The target was a single-stranded DNA-binding protein from Cytophagales.

Target sequence: MAGVNKVILVGNLGADPEVKHLEGDKVVANLRLATTEAYKDKMGNRVENTEWHDLELWDGQARIAEQYLKKGSQLFVEGKIKSDTWQDEQGNNRKRMKIRVLSFTMLGGRPDNAGGAPQGGGYNQQTAKAAAPSAVSEGPEEEDDLPF

Starting minibinder sequence: SYEFERRIRREVERVAREYDRRGDYEKAEILRNAFEYNWDMFLKFAREAGGDEEEIERLKRQFIRHMSRIIRHFREELNQ

Here is the predicted structure of the unmutated complex.
Amino acid sequence: MAGVNKVILVGNLGADPEVKHLEGDKVVANLRLATTEAYKDKMGNRVENTEWHDLELWDGQARIAEQYLKKGSQLFVEGKIKSDTWQDEQGNNRKRMKIRVLSFTMLGGRPDNAGGAPQGGGYNQQTAKAAAPSAVSEGPEEEDDLPF
Amino acid sequence: SYEFERRIRREVERVAREYDRRGDYEKAEILRNAFEYNWDMFLKFAREAGGDEEEIERLKRQFIRHMSRIIRHFREELNQ
Repeated sequence: MAGVNKVILVGNLGADPEVKHLEGDKVVANLRLATTEAYKDKMGNRVENTEWHDLELWDGQARIAEQYLKKGSQLFVEGKIKSDTWQDEQGNNRKRMKIRVLSFTMLGGRPDNAGGAPQGGGYNQQTAKAAAPSAVSEGPEEEDDLPF
Repeated sequence: SYEFERRIRREVERVAREYDRRGDYEKAEILRNAFEYNWDMFLKFAREAGGDEEEIERLKRQFIRHMSRIIRHFREELNQ
């Protein structure tokens, strides 16, 4: 059976990424992204409606997020909806929605993003180091490991 | 000297001007800024590649892929 599970979001981070380094060199980042719609109500007033999304990034993308993203960063995101389900201590079924990020691109923008993903300190050299892996990695995913 | 940059810049501006005509200045600005930010990042990493032509070609493909996805989204949104 085939279906389509696709999400496209354009929005801004509400907080710095929360990043965890796990065993086996796995990295996960959790982001909160705000998307805001503006429209006019029946009275002609401008109204803004903001929706918050929980994003999950893994490995190369999580490392980019750790290095370059901060509160206010504006992103173009493509991903898919995932649900975590479990039973709590009372036996109730619980469900939490998140978006597994397949790709993202920084959009730049206001001064806090202009030219400046967090370029702080000597960590720019580590970005250059990451740009040197003509590595024997398993696929062409290295093209999506850079911050743009 | 970069033909792909000029083509993508032209498409970005074409779509952004349509948003301007519709009064959606925020989306026009987002699209223009996305181009400039990602072009600046390409130039930065291309300079750091130090003449490694294979790495520069990889960076070019990534820039084109990311901008094409963004342009397509914004263009499709104009149609709907």

Every structure and effect reported here was computed rather than measured.

The first candidate carried K44Q and Q62L. Binder K44, on helix 2, only grazed target Q119 and N124, while Q62, on helix 3, lay against target L146 and F148 and hydrogen-bonded to their backbone. The parent sequence, meaning the best design so far, remained the better predicted binder. Q44 had no lasting contact, and in a shifted pose L62 and H66 met target V136. Leucine's side chain cannot form hydrogen bonds, which may have contributed, although neither substitution was tested alone.

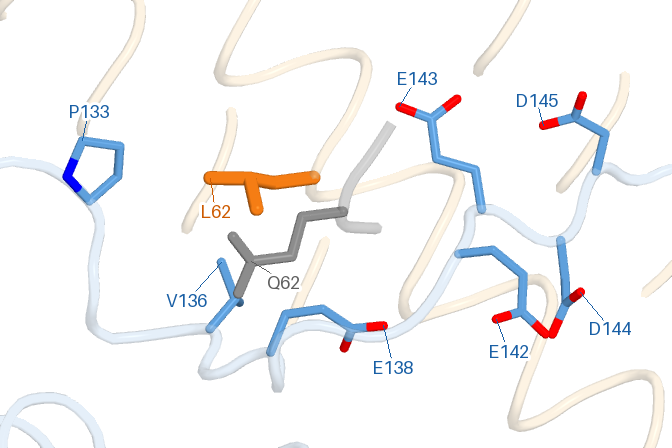
Q62L with target P133, V136, E138 and E142 to D145, showing the old side chain in gray, the new in orange and target residues in blue. In every panel, a dashed line is a polar contact in that particular model; only those that persist from model to model count as bonds in the text.

The next candidate paired A34G with I70V. Binder A34, on helix 2, touched target L107 and shared a backbone hydrogen bond with it; I70, on helix 3, rested on target F76 and T105. This binder was predicted to engage the target far less tightly than the parent sequence. It could not be placed reliably. Trimming both side chains may have left too little nonpolar packing.

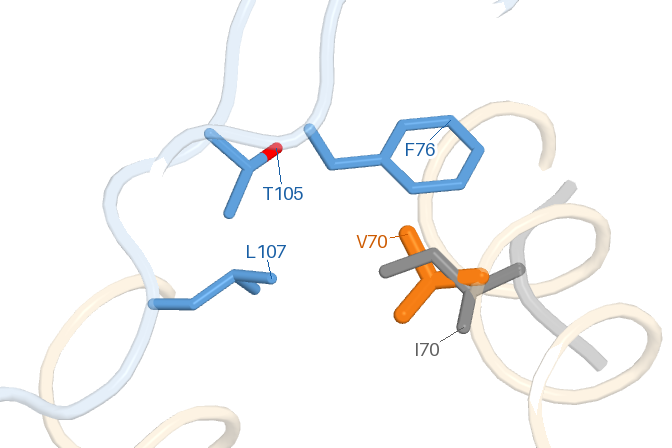
I70V with target F76, T105 and L107.

Q62K alone replaced the glutamine that held target L146 and F148. Modelled binding moved neither up nor down appreciably, and the parent sequence was kept. K62 still touched both residues, hydrogen-bonded to the F148 backbone and added a salt bridge to target D144. A long side chain with a polar tip apparently could stand in for glutamine.

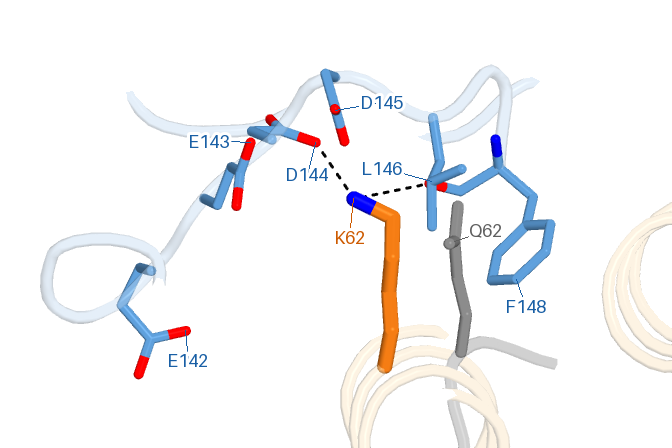
Q62K with target E142 to L146 and F148.

F42H changed a helix 2 residue that only brushed target F148. It likely made a looser binder than the parent sequence, according to the prediction. The binder adopted a different pose, with H42 against target I64 and F104 and hydrogen-bonded to the F104 backbone. These contacts apparently did not compensate for leaving the earlier arrangement.

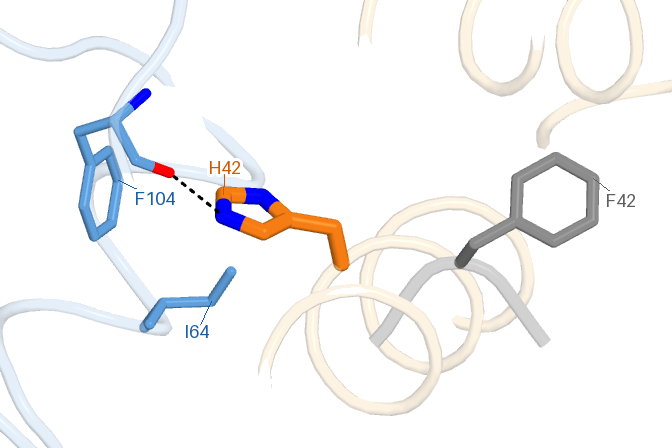
F42H with target I64 and F104, the old binder superimposed on the new pose.

R58E reversed a charge on helix 3, where the arginine lightly touched target A131 and L146. The parent sequence was by far the better predicted binder. No dependable pose emerged, possibly because glutamate was repelled by the target's acidic tail.

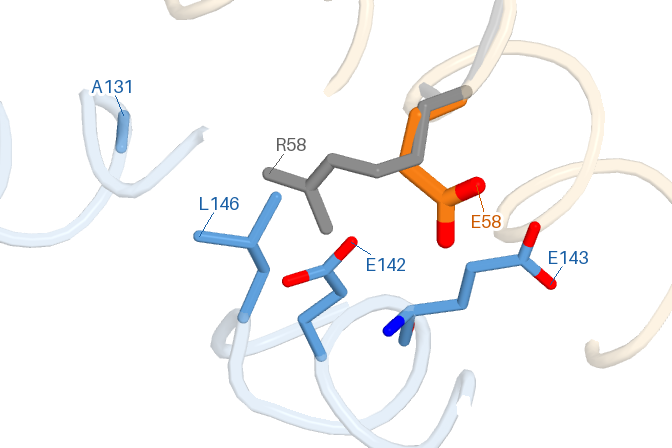
R58E, overlaid on the earlier pose, with target A131, E142, E143 and L146.

R61I replaced a helix 3 arginine with no persistent target contact. This candidate was expected to bind about as tightly as the parent sequence, which was retained. I61 also found no partner. As the pose shifted, binder M41 gained target Y68 and binder Y37 lost target L107, perhaps an even exchange.

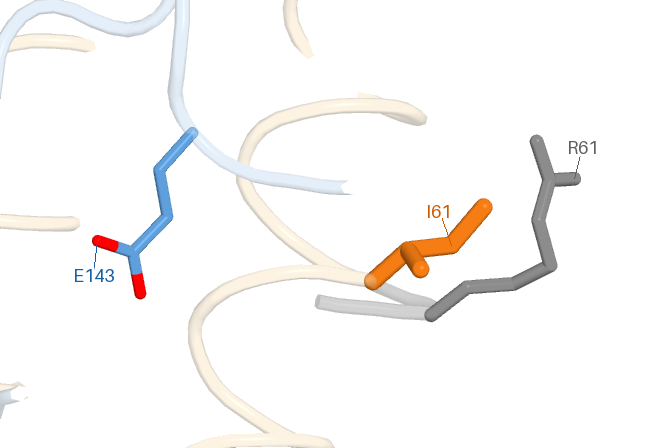
R61I with target E143.

Y37N and F45Y came together on helix 2. Y37 had covered target M106, L107 and G108, and F45 had met target P147 and F148. Computed binding moved sharply downward from the parent sequence. The complex had no reliable structure. Small, polar asparagine probably could not cover the target strand as a ring did, but the hydroxyl added at position 45 may also have mattered.

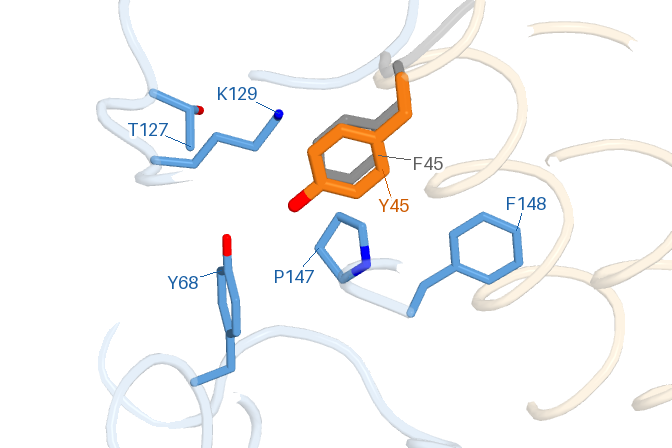
F45Y with target Y68, T127, K129, P147 and F148.

H73A shortened a helix 3 residue that leaned on target I8 and F76. It was predicted to make a tighter binder, and this candidate became the parent sequence. A73 kept target F76, and a shift brought binder F74 onto target V10. Binder F45 and L59 lost their packing with target P147 and F148, respectively, and binder R69 its hydrogen bond to target S103. The small methyl group may have let the helix settle better onto the hydrophobic strands.

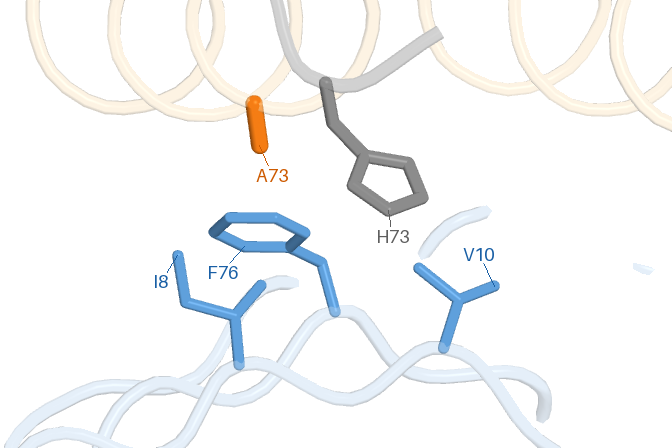
H73A with target I8, V10 and F76.

On this background, Y37L was combined with R61F. Y37 spanned target M106 to G108, whereas R61 had no stable partner. The parent sequence remained much the better binder in the prediction. L37 reached target M106 and L107 but not G108, and F61 stayed unengaged. Leucine may have been a poor replacement for a flat ring over glycine, though its effect could not be separated from that of R61F.

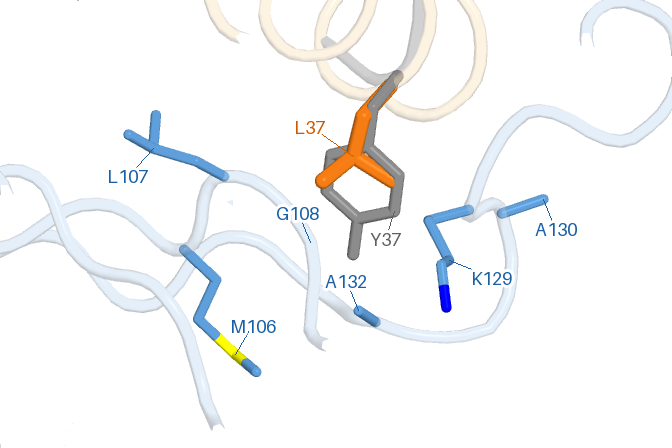
Y37L with target M106 to G108, K129, A130 and A132, the old binder superimposed on the new pose.

Another candidate carried D40L and F45V on helix 2, with R69M and R72L on helix 3. D40 and R72 had no lasting contacts and F45 grazed target Y68, but R69 lay on target F76 and formed a salt bridge with target E78. Predicted engagement was far weaker than for the parent sequence. No pose could be trusted. Methionine cannot keep that salt bridge, one plausible cause among the four changes.

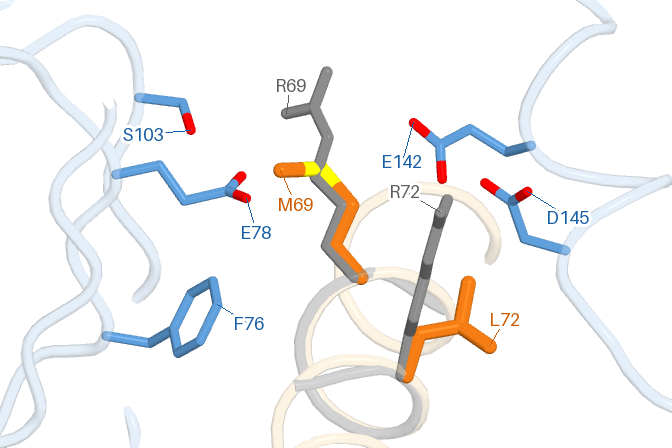
R69M and R72L, overlaid on the earlier pose, with target F76, E78, S103, E142 and D145.

N33L and E48L replaced polar helix 2 residues that skimmed target L107 and Q125, respectively. Modelled binding fell steeply relative to the parent sequence. The binder's placement became uncertain, and such slight former contacts did not explain the loss.

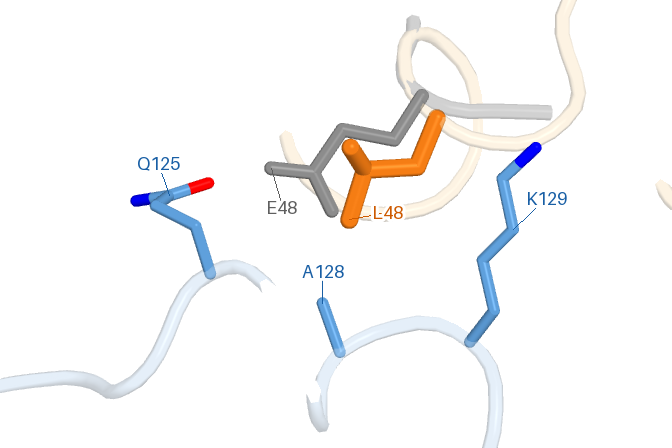
E48L, overlaid on the earlier pose, with target Q125, A128 and K129.

R58A removed a helix 3 arginine that by now had no consistent target contact. The prediction was a much looser binder than the parent sequence. A58 made no stable contact either, although binder H66 gained a hydrogen bond to target T105. Since both glutamate and alanine fared badly, the arginine may have supported the binder's fold or attracted the acidic tail from a distance.

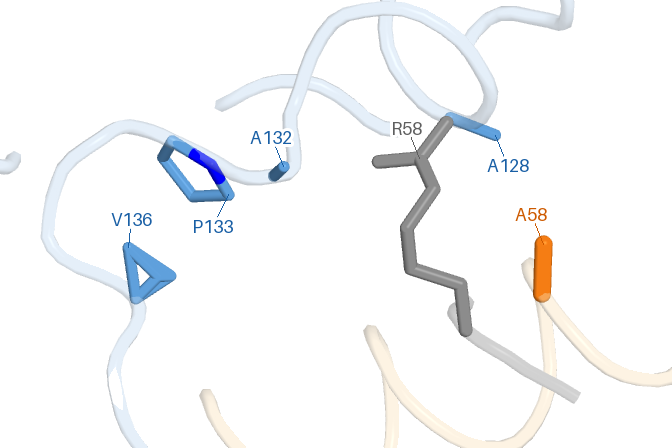
R58A with target A128, A132, P133 and V136.

E11L altered a helix 1 residue without a regular target partner. The parent sequence was again the better predicted binder. L11 remained unengaged, while binder L59 regained target F148 in a shifted pose. The contacts offered no clear explanation.

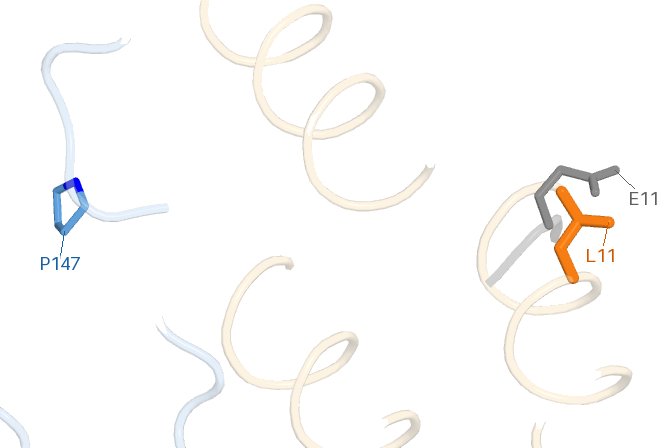
E11L with target P147.

E55W put a bulky ring on helix 3, where the glutamate had no sustained target contact. This binder was expected to hold the target far less tightly than the parent sequence. No convincing pose was found. The cause may have been indirect, such as lost charge pairing within the binder.

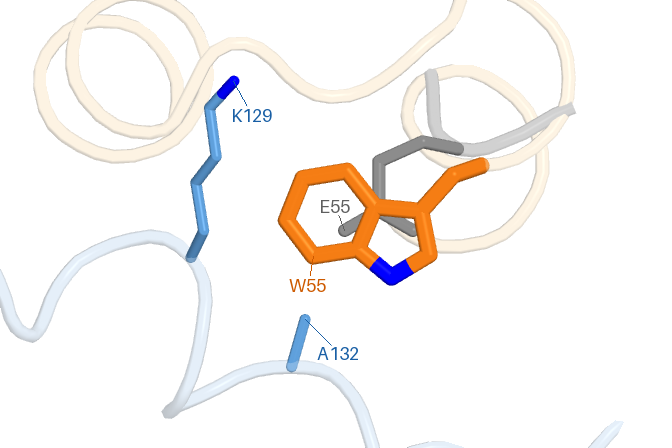
E55W, overlaid on the earlier pose, with target K129 and A132.

Y37F was then paired with H66P. Y37 lay across target M106 to G108, and H66, on helix 3, touched target T105. Computed binding moved upward, and both substitutions entered the parent sequence. F37 and P66 preserved those contacts, while a shift brought binder E11 onto target F148 and binder F45 onto target A132. The ring at position 37 apparently sufficed without its hydroxyl. Proline usually disrupts helices and may here have reshaped one usefully, but neither change could be credited alone.

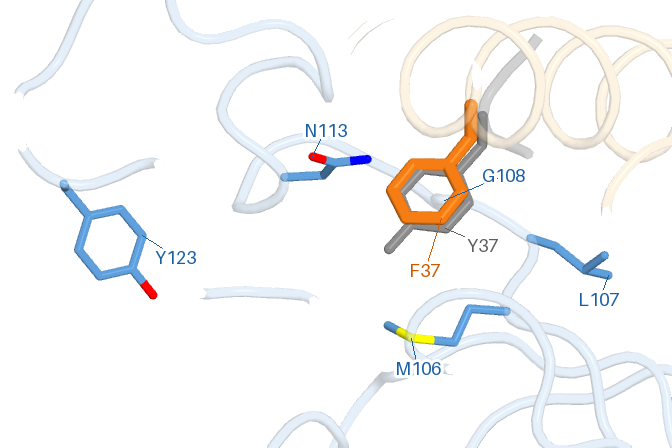
Y37F with target M106 to G108, N113 and Y123.

The next candidate combined Y19F on helix 1 with E26R, A34G and N38Q on helix 2. Y19 had no lasting contact, E26 formed a salt bridge with target R46, A34 touched target L107, and N38 hydrogen-bonded to the backbone of target M106. Together they made a tighter predicted binder than the parent sequence, and all four were kept. F19 stayed unengaged, R26 only brushed target T36 and E48, and G34 scarcely reached target L107. Q38 kept the hydrogen bond and added packing on target T105, so its extra length may have helped, although it was not tested alone. Glycine at position 34, earlier part of an unfavorable pair, was tolerated in this setting, with I70 intact.

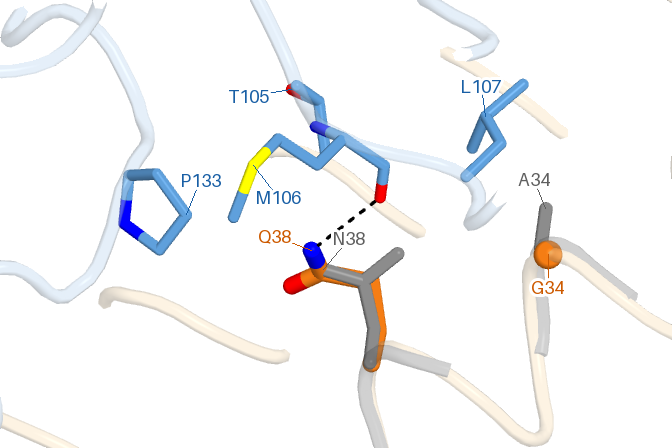
N38Q and A34G with target T105, M106, L107 and P133.

This last candidate was the best overall and was predicted to bind far better than the start, with a confidently modelled interface. It carried Y19F, E26R, A34G, Y37F, N38Q, H66P and H73A.

Final sequence: SYEFERRIRREVERVAREFDRRGDYRKAEILRNGFEFQWDMFLKFAREAGGDEEEIERLKRQFIRPMSRIIRAFREELNQ

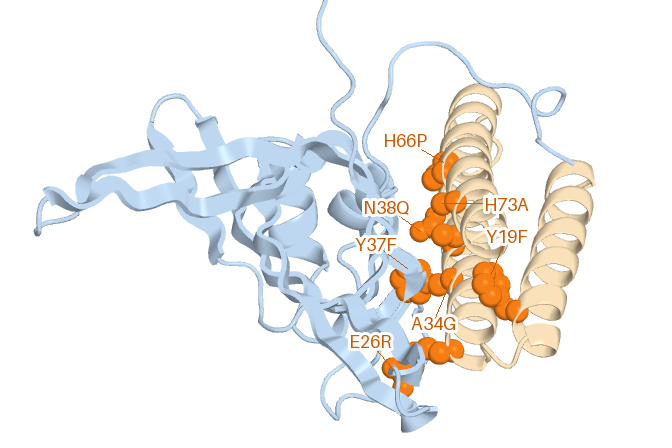
The final complex, with the target in pale blue, the binder in pale orange and side chains that differ from the start as orange spheres.

The predictions favored a binder that covered the target's exposed strands with helices 2 and 3. On helix 2, that meant an aromatic ring at position 37 over target M106 to G108, and an amide at 38 reaching the M106 backbone. On helix 3, it meant proline at 66 against target T105, isoleucine at 70 on target F76 and T105, arginine at 69 paired with target E78, and a small residue at 73, with F74 meeting target V10. Of the retained substitutions, only H73A was tested alone.

Contacts with the target's tail varied with the pose; in the final design, binder R7, I8, E11 and I71 gathered around target L146 and F148, and binder R65 paired with target E141. The predictions disfavored removing R58, placing histidine at 42, and combinations that lost the ring at 37, shortened I70 or neutralized R69. They also favored keeping binder E11 and E55 over the hydrophobic replacements tried, even when those glutamates had no lasting contact with the target.